Interviewer: The site on phage tail protein E mixes hydrophobic helices with charged loops, so a binder has to cover greasy side chains while accommodating the charges beside them.

The target is: MTTAEQTQNAETIADPNVKTINFDYGFKRGETTIKEVTIRKPKTGALRGLTLADLLQLDVNAIAVLTPRITSPSMSQQDVYDLDPSDLTKIGKEIISFFVKTTDEDFQ

The starting design, an 87-residue minibinder, is: SLDGEVRAMERETAALQVKALKADDDPNLEKAKALLKEIKSAKARVKKKARESKGLPQEPAYKLGALILQVQKTLVEDYIEELEAAQ

Here is the predicted structure of the unmutated complex.
């Protein structure tokens, strides 16, 4: 099963607590550049030490604190600081997307 | 004052995040449901302030506050679901 096939199957099964991020440039692990990670929806405890205001404004430090807690393969804070700006935006926006539900009656 | 209202809203949203972290450390379904009611009430008030501030300099602050409270609502709703599923 290829990485693309695994991503497609996860989307087909639709676990709302897990998302796959496909980086444009990615980050290094030894000689390998990793361009795909999964993230898990943060729980309240994962937000310890950061503010929602900073996270929602895509503050790089907030994203760097949170990302190691929720990624597989696990990303370090330094991996986040080294991301291309387009990839930082991708992971920041995917994190935020866990909290916007299209069926939430409060939006109607 | 308008600056004072924005800062009061910011303090309230920060205090609700602290309450959510404390609730996570001490699981209690009744307290979690009470916290959810506080968050929903705060969200309604802040959304009203955002509408009243349309086109004014404070509008972005109230919009950010409403978004923070929506995230907090989702987190506490998920937590309540976990507590209910556990027992």
């Amino acid at each position: 099963m290829t990485t693309a096939e695994q991503t497609q199957n996860a989307e087909t099964i639709a676990d709302p607590n897990v998302k796959t991020i496909n980086f444009d440039y990615g980050f290094k692990r030894g000689e390998t550049t990793i361009k795909e990670v999964t993230i898990r929806k943060p729980k309240t405890g994962a937000l310890r030490g950061l503010t929602l205001a900073d996270l929602l404004q895509l503050d790089v430090n907030a994203i760097a604190v949170l990302t190691p807690r929720i990624t597989s393969p696990s990303m370090s804070q330094q991996d986040v600081y080294d991301l291309d700006p387009s990839d930082l935006t991708k992971i920041g926006k995917e994190i935020i997307s866990f909290f916007v539900k299209t069926t939430d009656e409060d939006f109607q | 004052s308008l600056d004072g209202e924005v800062r009061a809203m910011e303090r309230e949203t920060a205090a609700l995040q602290v309450k959510a972290l404390k609730a996570d450390d001490d699981p209690n379904l009744e307290k979690a449901k009470a916290l959810l009611k506080e968050i929903k009430s705060a969200k309604a008030r802040v959304k009203k302030k955002a509408r009243e501030s349309k086109g004014l300099p404070q509008e972005p602050a109230y919009k950010l506050g409403a978004l923070i409270l929506q995230v907090q609502k989702t987190l506490v709703e998920d937590y309540i679901e976990e507590l209910e599923a556990a027992q």

How do they meet?

Designer: Binder helix 3 lies across target L52, L56 and F99, helix 1 and the following loop sit by target R48, and helix 2 approaches target D106. All structures and effects here come from computation, not experiment. Each design is compared with its parent, the best design so far.

Interviewer: Does V71S improve the binder's affinity?

Designer: No, predicted affinity drops sharply. In the parent, V71 on helix 3 nestles against target L52, L56 and F99. The serine design cannot be placed reliably, but a small polar side chain probably covers that hydrophobic patch poorly.

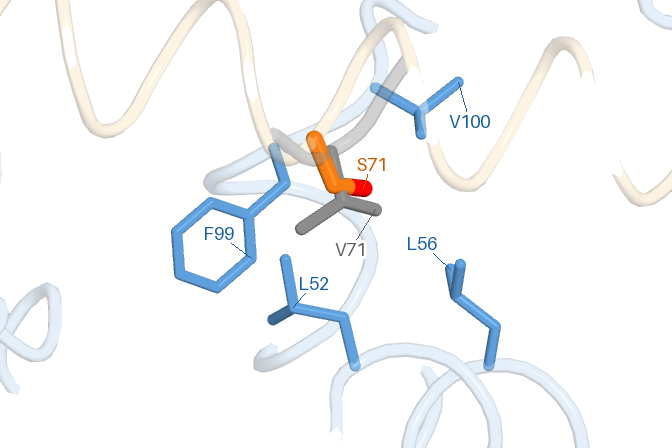
V71S beside target L52, L56 and F99, with the old side chain gray, the new one orange and target residues blue. These views use one predicted model apiece and draw its polar contacts as dashes; the text follows the consensus of the predictions, so the two can differ.

Interviewer: Is binding diminished in the L21D design?

Designer: No, it is predicted to be undiminished, and the parent stays. Binder L21, on helix 1, rests against target T44 and R48. Aspartate trades that packing for a backbone hydrogen bond with R48, apparently an even exchange.

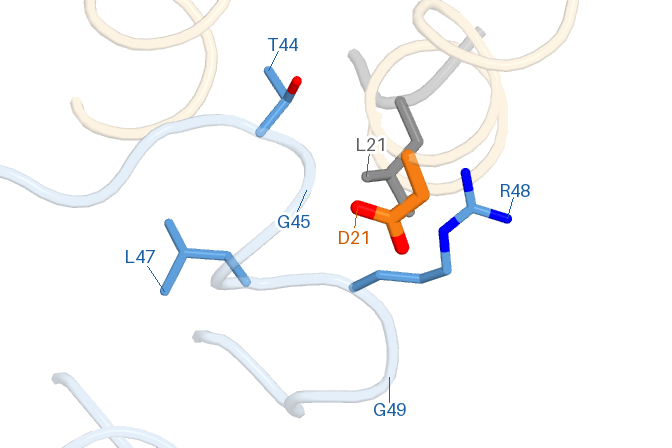
L21D beside target T44, L47 and R48.

Interviewer: Does D25W favour binding or disfavour it?

Designer: It strongly disfavours it in the model. Binder D25, in a loop, forms a salt bridge with target R48. Tryptophan lies against the arginine but cannot pair with its charge. That loss seems to outweigh new hydrogen bonds from binder Q17 and D24.

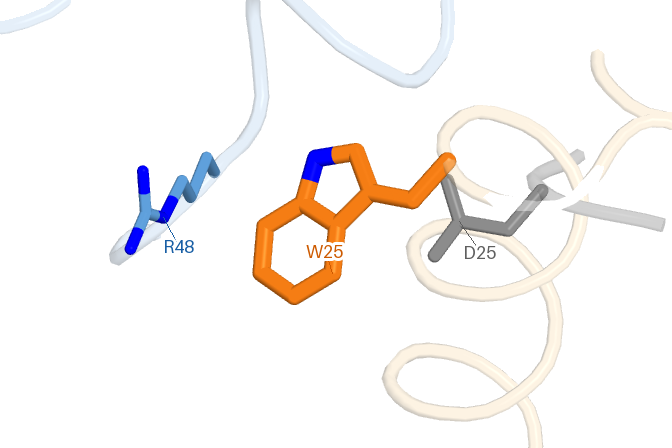
D25W beside target R48.

Interviewer: Comment on how D78Y affects binding.

Designer: Predicted binding is much weaker. On helix 3, tyrosine replaces a salt bridge to target K41 with packing against K41 and F99 and a hydrogen bond to the F98 backbone. Some binder packing elsewhere also goes. The new contacts appear to be no substitute for the charge pair.

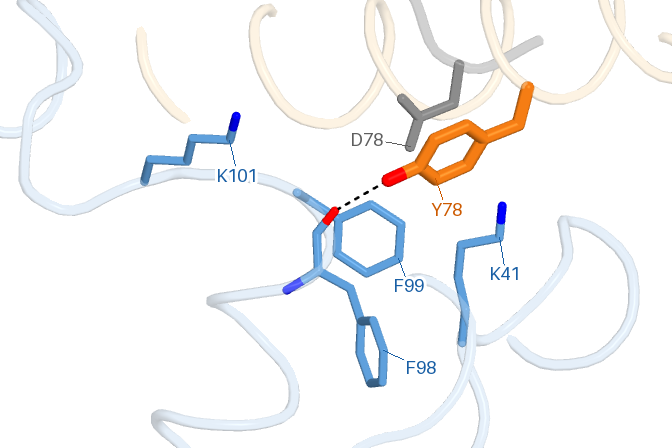
D78Y beside target K41, F98 and F99.

Interviewer: Does the L21Q design bind more tightly than the parent?

Designer: No, modelled binding is weaker. Like aspartate, glutamine gives up packing against target T44 and R48 for a backbone hydrogen bond, so the contacts don't explain the difference. Perhaps aspartate's negative charge near the arginine offers compensation that neutral glutamine lacks.

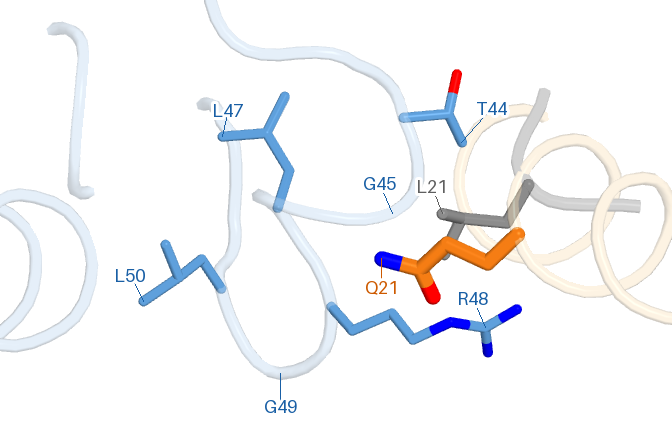
L21Q beside target T44, L47 and R48.

Interviewer: Can you tell me whether Q17S improves affinity?

Designer: Computed affinity falls steeply. Binder Q17, on helix 1, hydrogen-bonds to the backbone of target L50 and leans on L52. Serine is probably too short to do the same, though this design has no dependable bound structure to check.

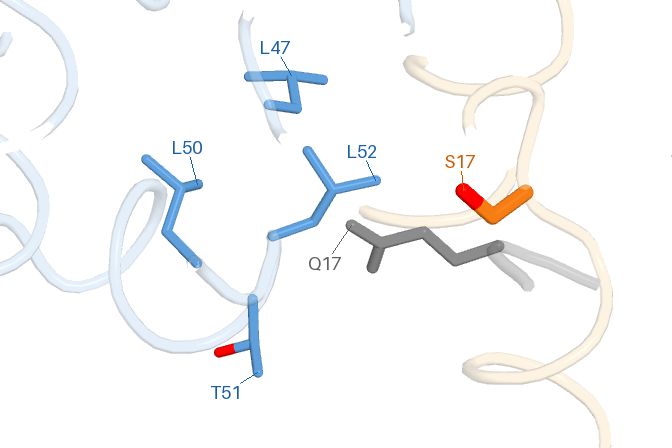
Q17S laid onto the parent's pose, beside target L50, T51 and L52.

Interviewer: Is binding diminished with E82R?

Designer: Yes, greatly, by prediction. Binder E82, on helix 3, lies against target K43 and forms a salt bridge with it. Arginine would put two positive charges together, so repulsion is plausible, although how this design sits on the target is uncertain.

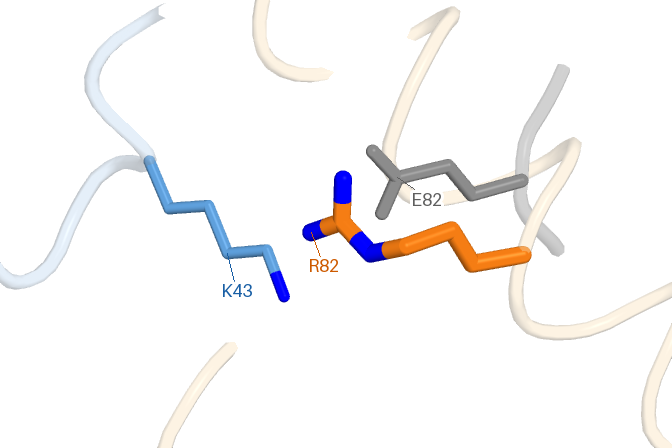
E82R beside target K43.

Interviewer: Does T74V favour binding or disfavour it?

Designer: It favours predicted binding, and this design becomes the parent. Both side chains contact target F99 from helix 3, but valine has a methyl in place of threonine's hydroxyl, which probably suits the aromatic ring better. Binder K63 and Q70 also gain hydrogen bonds to the target backbone, at Q108 and F99 respectively.

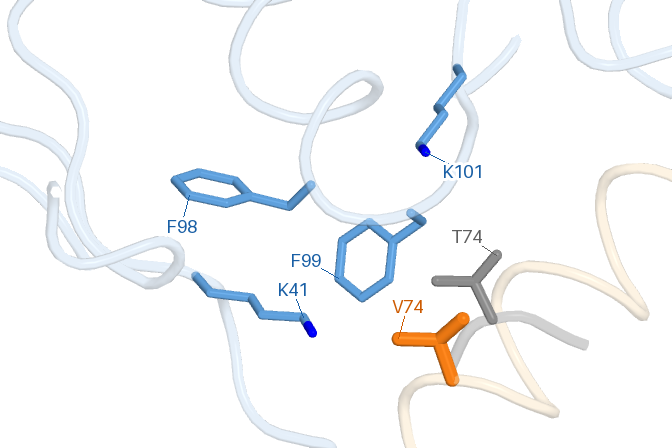
T74V beside target K41, F98 and F99.

Interviewer: Comment on whether A23V helps or hinders binding.

Designer: It helps in the model and is carried forward. Alanine in this binder loop has no steady target contact, and valine only grazes target T44. The benefit may come from its neighbours resettling: binder D24 gains a hydrogen bond to T44, binder L21 shifts onto target L47, and binder Q17 switches its hydrogen bond from the backbone of target L50 to that of L52.

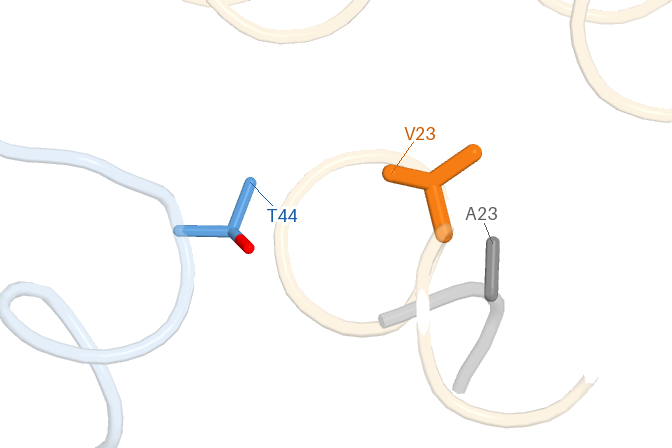
A23V beside target T44.

Interviewer: Does the I68L design bind more tightly than this parent?

Designer: No, it is expected to bind more weakly. Either side chain on helix 3 meets target L52, A53 and L56. With leucine, however, binder L64 and L67 lose some packing and binder Q17 loses its hydrogen bond, suggesting that the different branching disturbs the surrounding fit.

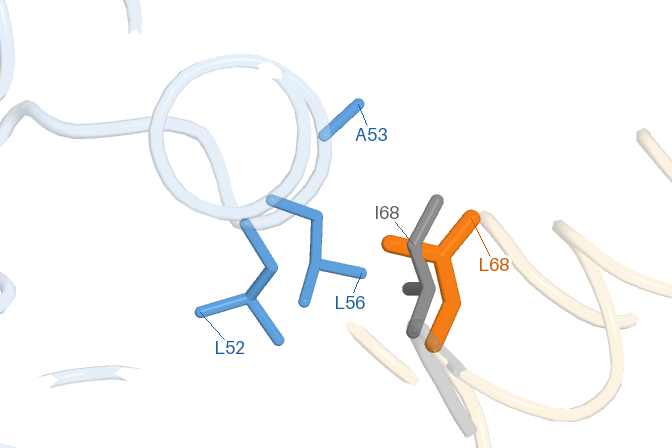
I68L beside target L52, A53 and L56.

Interviewer: Does K22N improve affinity?

Designer: No, predicted affinity is steady, so the edit is not kept. The lysine on helix 1 only brushes target R48, whereas asparagine hydrogen-bonds to it. Binder D24 meanwhile loses its bond to target T44, which may cancel the gain.

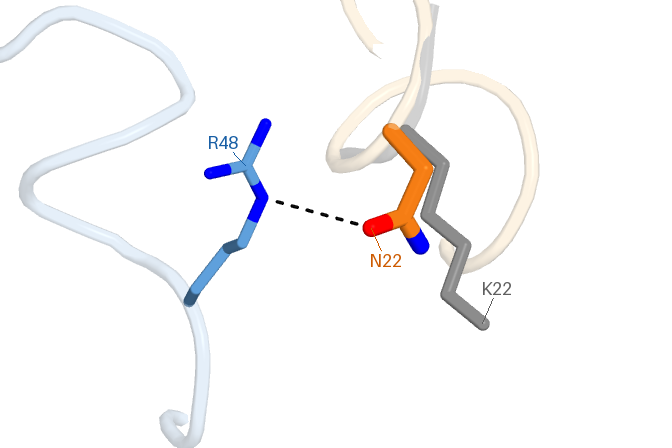
K22N beside target R48.

Interviewer: Is binding diminished in the K47N design?

Designer: No, computed binding is about the same, and the parent stands. Binder K47, on helix 2, forms a salt bridge with target D106, while asparagine finds no lasting partner. Exposed charge pairs compete with water, which may be why this one seems dispensable.

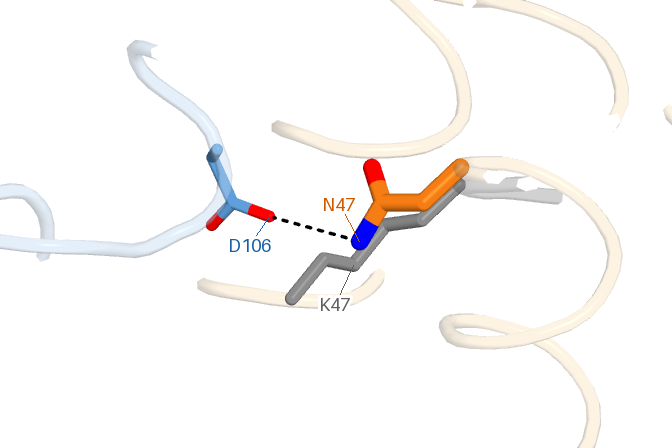
K47N beside target D106.

Interviewer: Does L75Y favour binding or disfavour it?

Designer: It heavily disfavours modelled binding. Binder L75, on helix 3, fits among target K43, T44, L47 and F99. Tyrosine keeps T44 and L47 but loses the others, presumably because its long, rigid ring cannot settle into the same space.

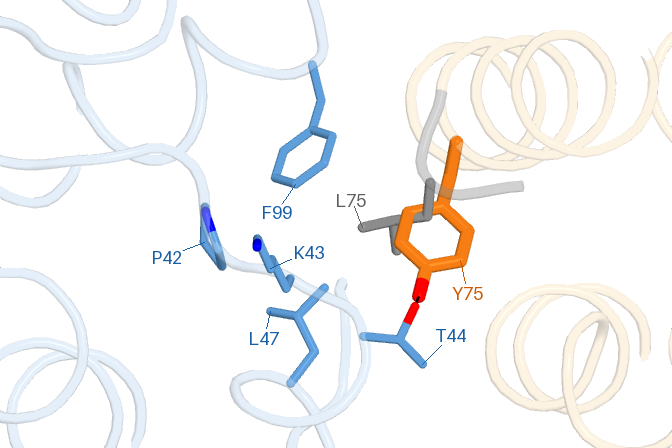
L75Y beside target K43, T44, L47 and F99.

Interviewer: Comment on the effect of the binder edit K43A.

Designer: It neither helps nor harms predicted binding, and is not retained. In the parent this helix 2 lysine touches target F107. Alanine gives up that contact with nothing else changing, so it probably contributes little.

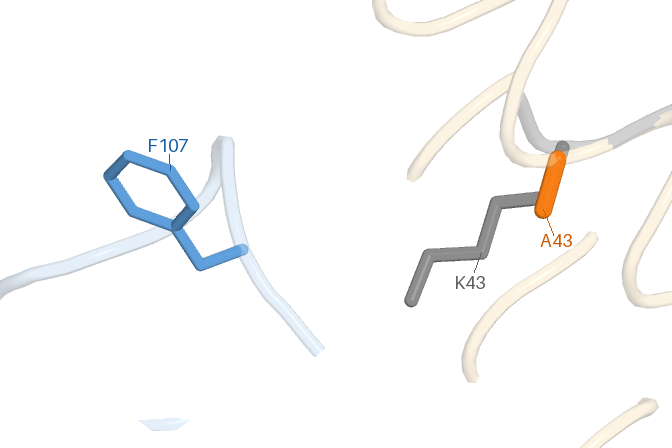
Binder K43A beside target F107.

Interviewer: Does the Y62M design bind more tightly than the parent?

Designer: Yes, it is predicted to, and it becomes the new parent. Neither residue at this helix 3 position makes steady contact with the target, so the effect looks indirect. On helix 2, binder K47 gains a salt bridge to target D104, and binder R51 gains one to target E105. The contacts don't show how methionine brings that about.

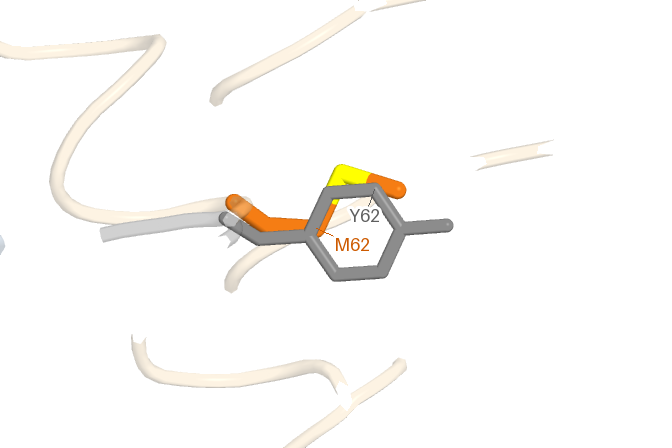
Y62M, with no target residue close enough to be drawn.

Interviewer: Can you tell me whether I68V improves affinity?

Designer: Modelled affinity holds steady, so isoleucine stays. Valine still reaches target L52, A53 and L56. Like isoleucine, and unlike leucine, it branches at the beta carbon, next to the backbone, which suggests that shape matters more than size here.

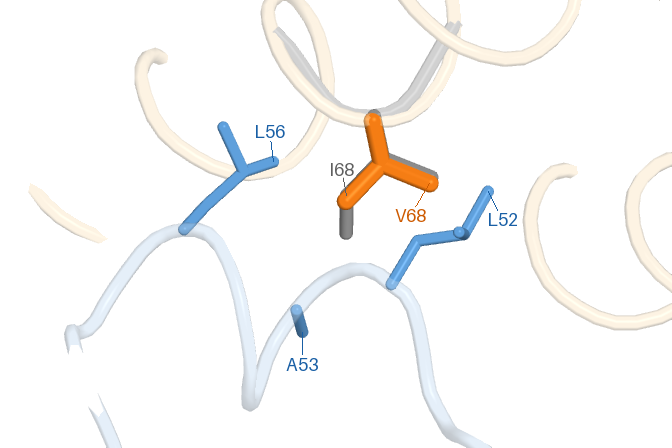
I68V beside target L52, A53 and L56.

Interviewer: Is binding diminished with L64E?

Designer: Yes, the prediction is diminished binding. Binder L64, on helix 3, covers target L56 and Q57, whereas glutamate merely skims A53 and Q57. Binder V71 also loses touch with L56, and binder R51 with target E105. A carboxylate is probably a poor neighbour for the target's leucine.

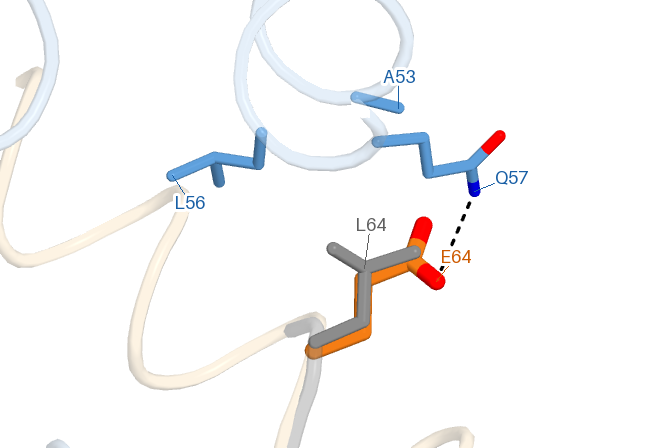
L64E beside target A53, L56 and Q57.

Interviewer: Does L67V favour binding or disfavour it?

Designer: It disfavours computed binding. From helix 3, binder L67 spans target L56, V100, D106 and F107. Valine retains only L56 and F107, probably for lack of reach, and the helix 2 salt bridges to target D104 and E105 disappear.

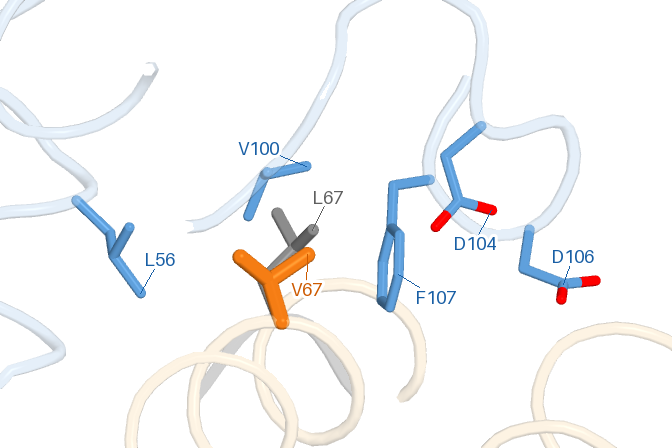
L67V beside target L56, V100, D106 and F107.

Interviewer: Comment on whether L67F helps or hinders binding.

Designer: It hinders it severely in the model. Of the leucine's target partners, phenylalanine keeps only F107, and the same salt bridges go. Since both a smaller and a larger side chain fare worse, this space seems to match leucine's shape.

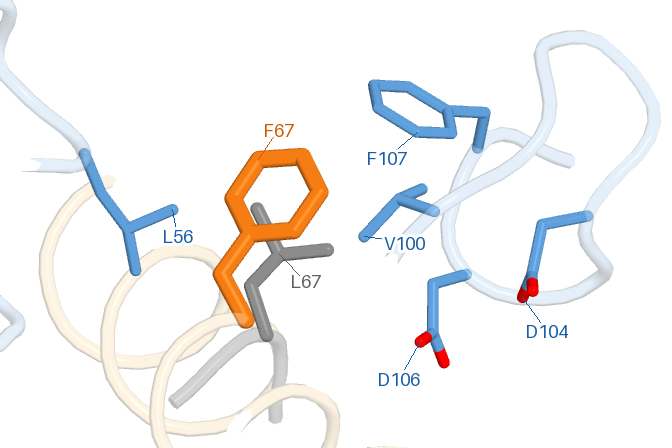
L67F beside target L56, V100, D106 and F107.

Interviewer: Which design ranks best overall?

Designer: The one carrying T74V, A23V and Y62M, which is predicted to bind far better than the start, with a confidently modelled interface.

Its sequence is: SLDGEVRAMERETAALQVKALKVDDDPNLEKAKALLKEIKSAKARVKKKARESKGLPQEPAMKLGALILQVQKVLVEDYIEELEAAQ

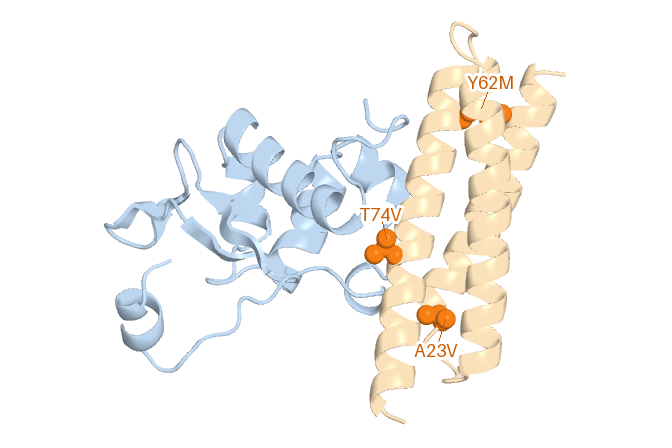
The final complex, with the target pale blue, the binder pale orange and the side chains changed by A23V, Y62M and T74V as orange spheres.

Interviewer: What does this target want from a binder?

Designer: The predictions favour a closely fitted aliphatic face on helix 3, set against target L47, L52, L56 and F99. That means leucine at binder positions 64, 67 and 75, a beta-branched residue at 68, and valine at 71 and 74.

Around that face, they favour binder Q17 reaching the target backbone, with binder D25 and D78 pairing with target R48 and K41 respectively. Glutamate is preferred to arginine at binder position 82, although its salt bridge is absent from the final model. Binder V23 and M62 appear to help indirectly, while binder positions 22, 43 and 47 tolerate the edits tried, and 21 accepts aspartate better than glutamine.

They argue against polar or charged residues in the hydrophobic face, shortening binder Q17, aromatic rings in place of the leucines at 67 and 75, and trading the acids at 25 and 78 for bulk.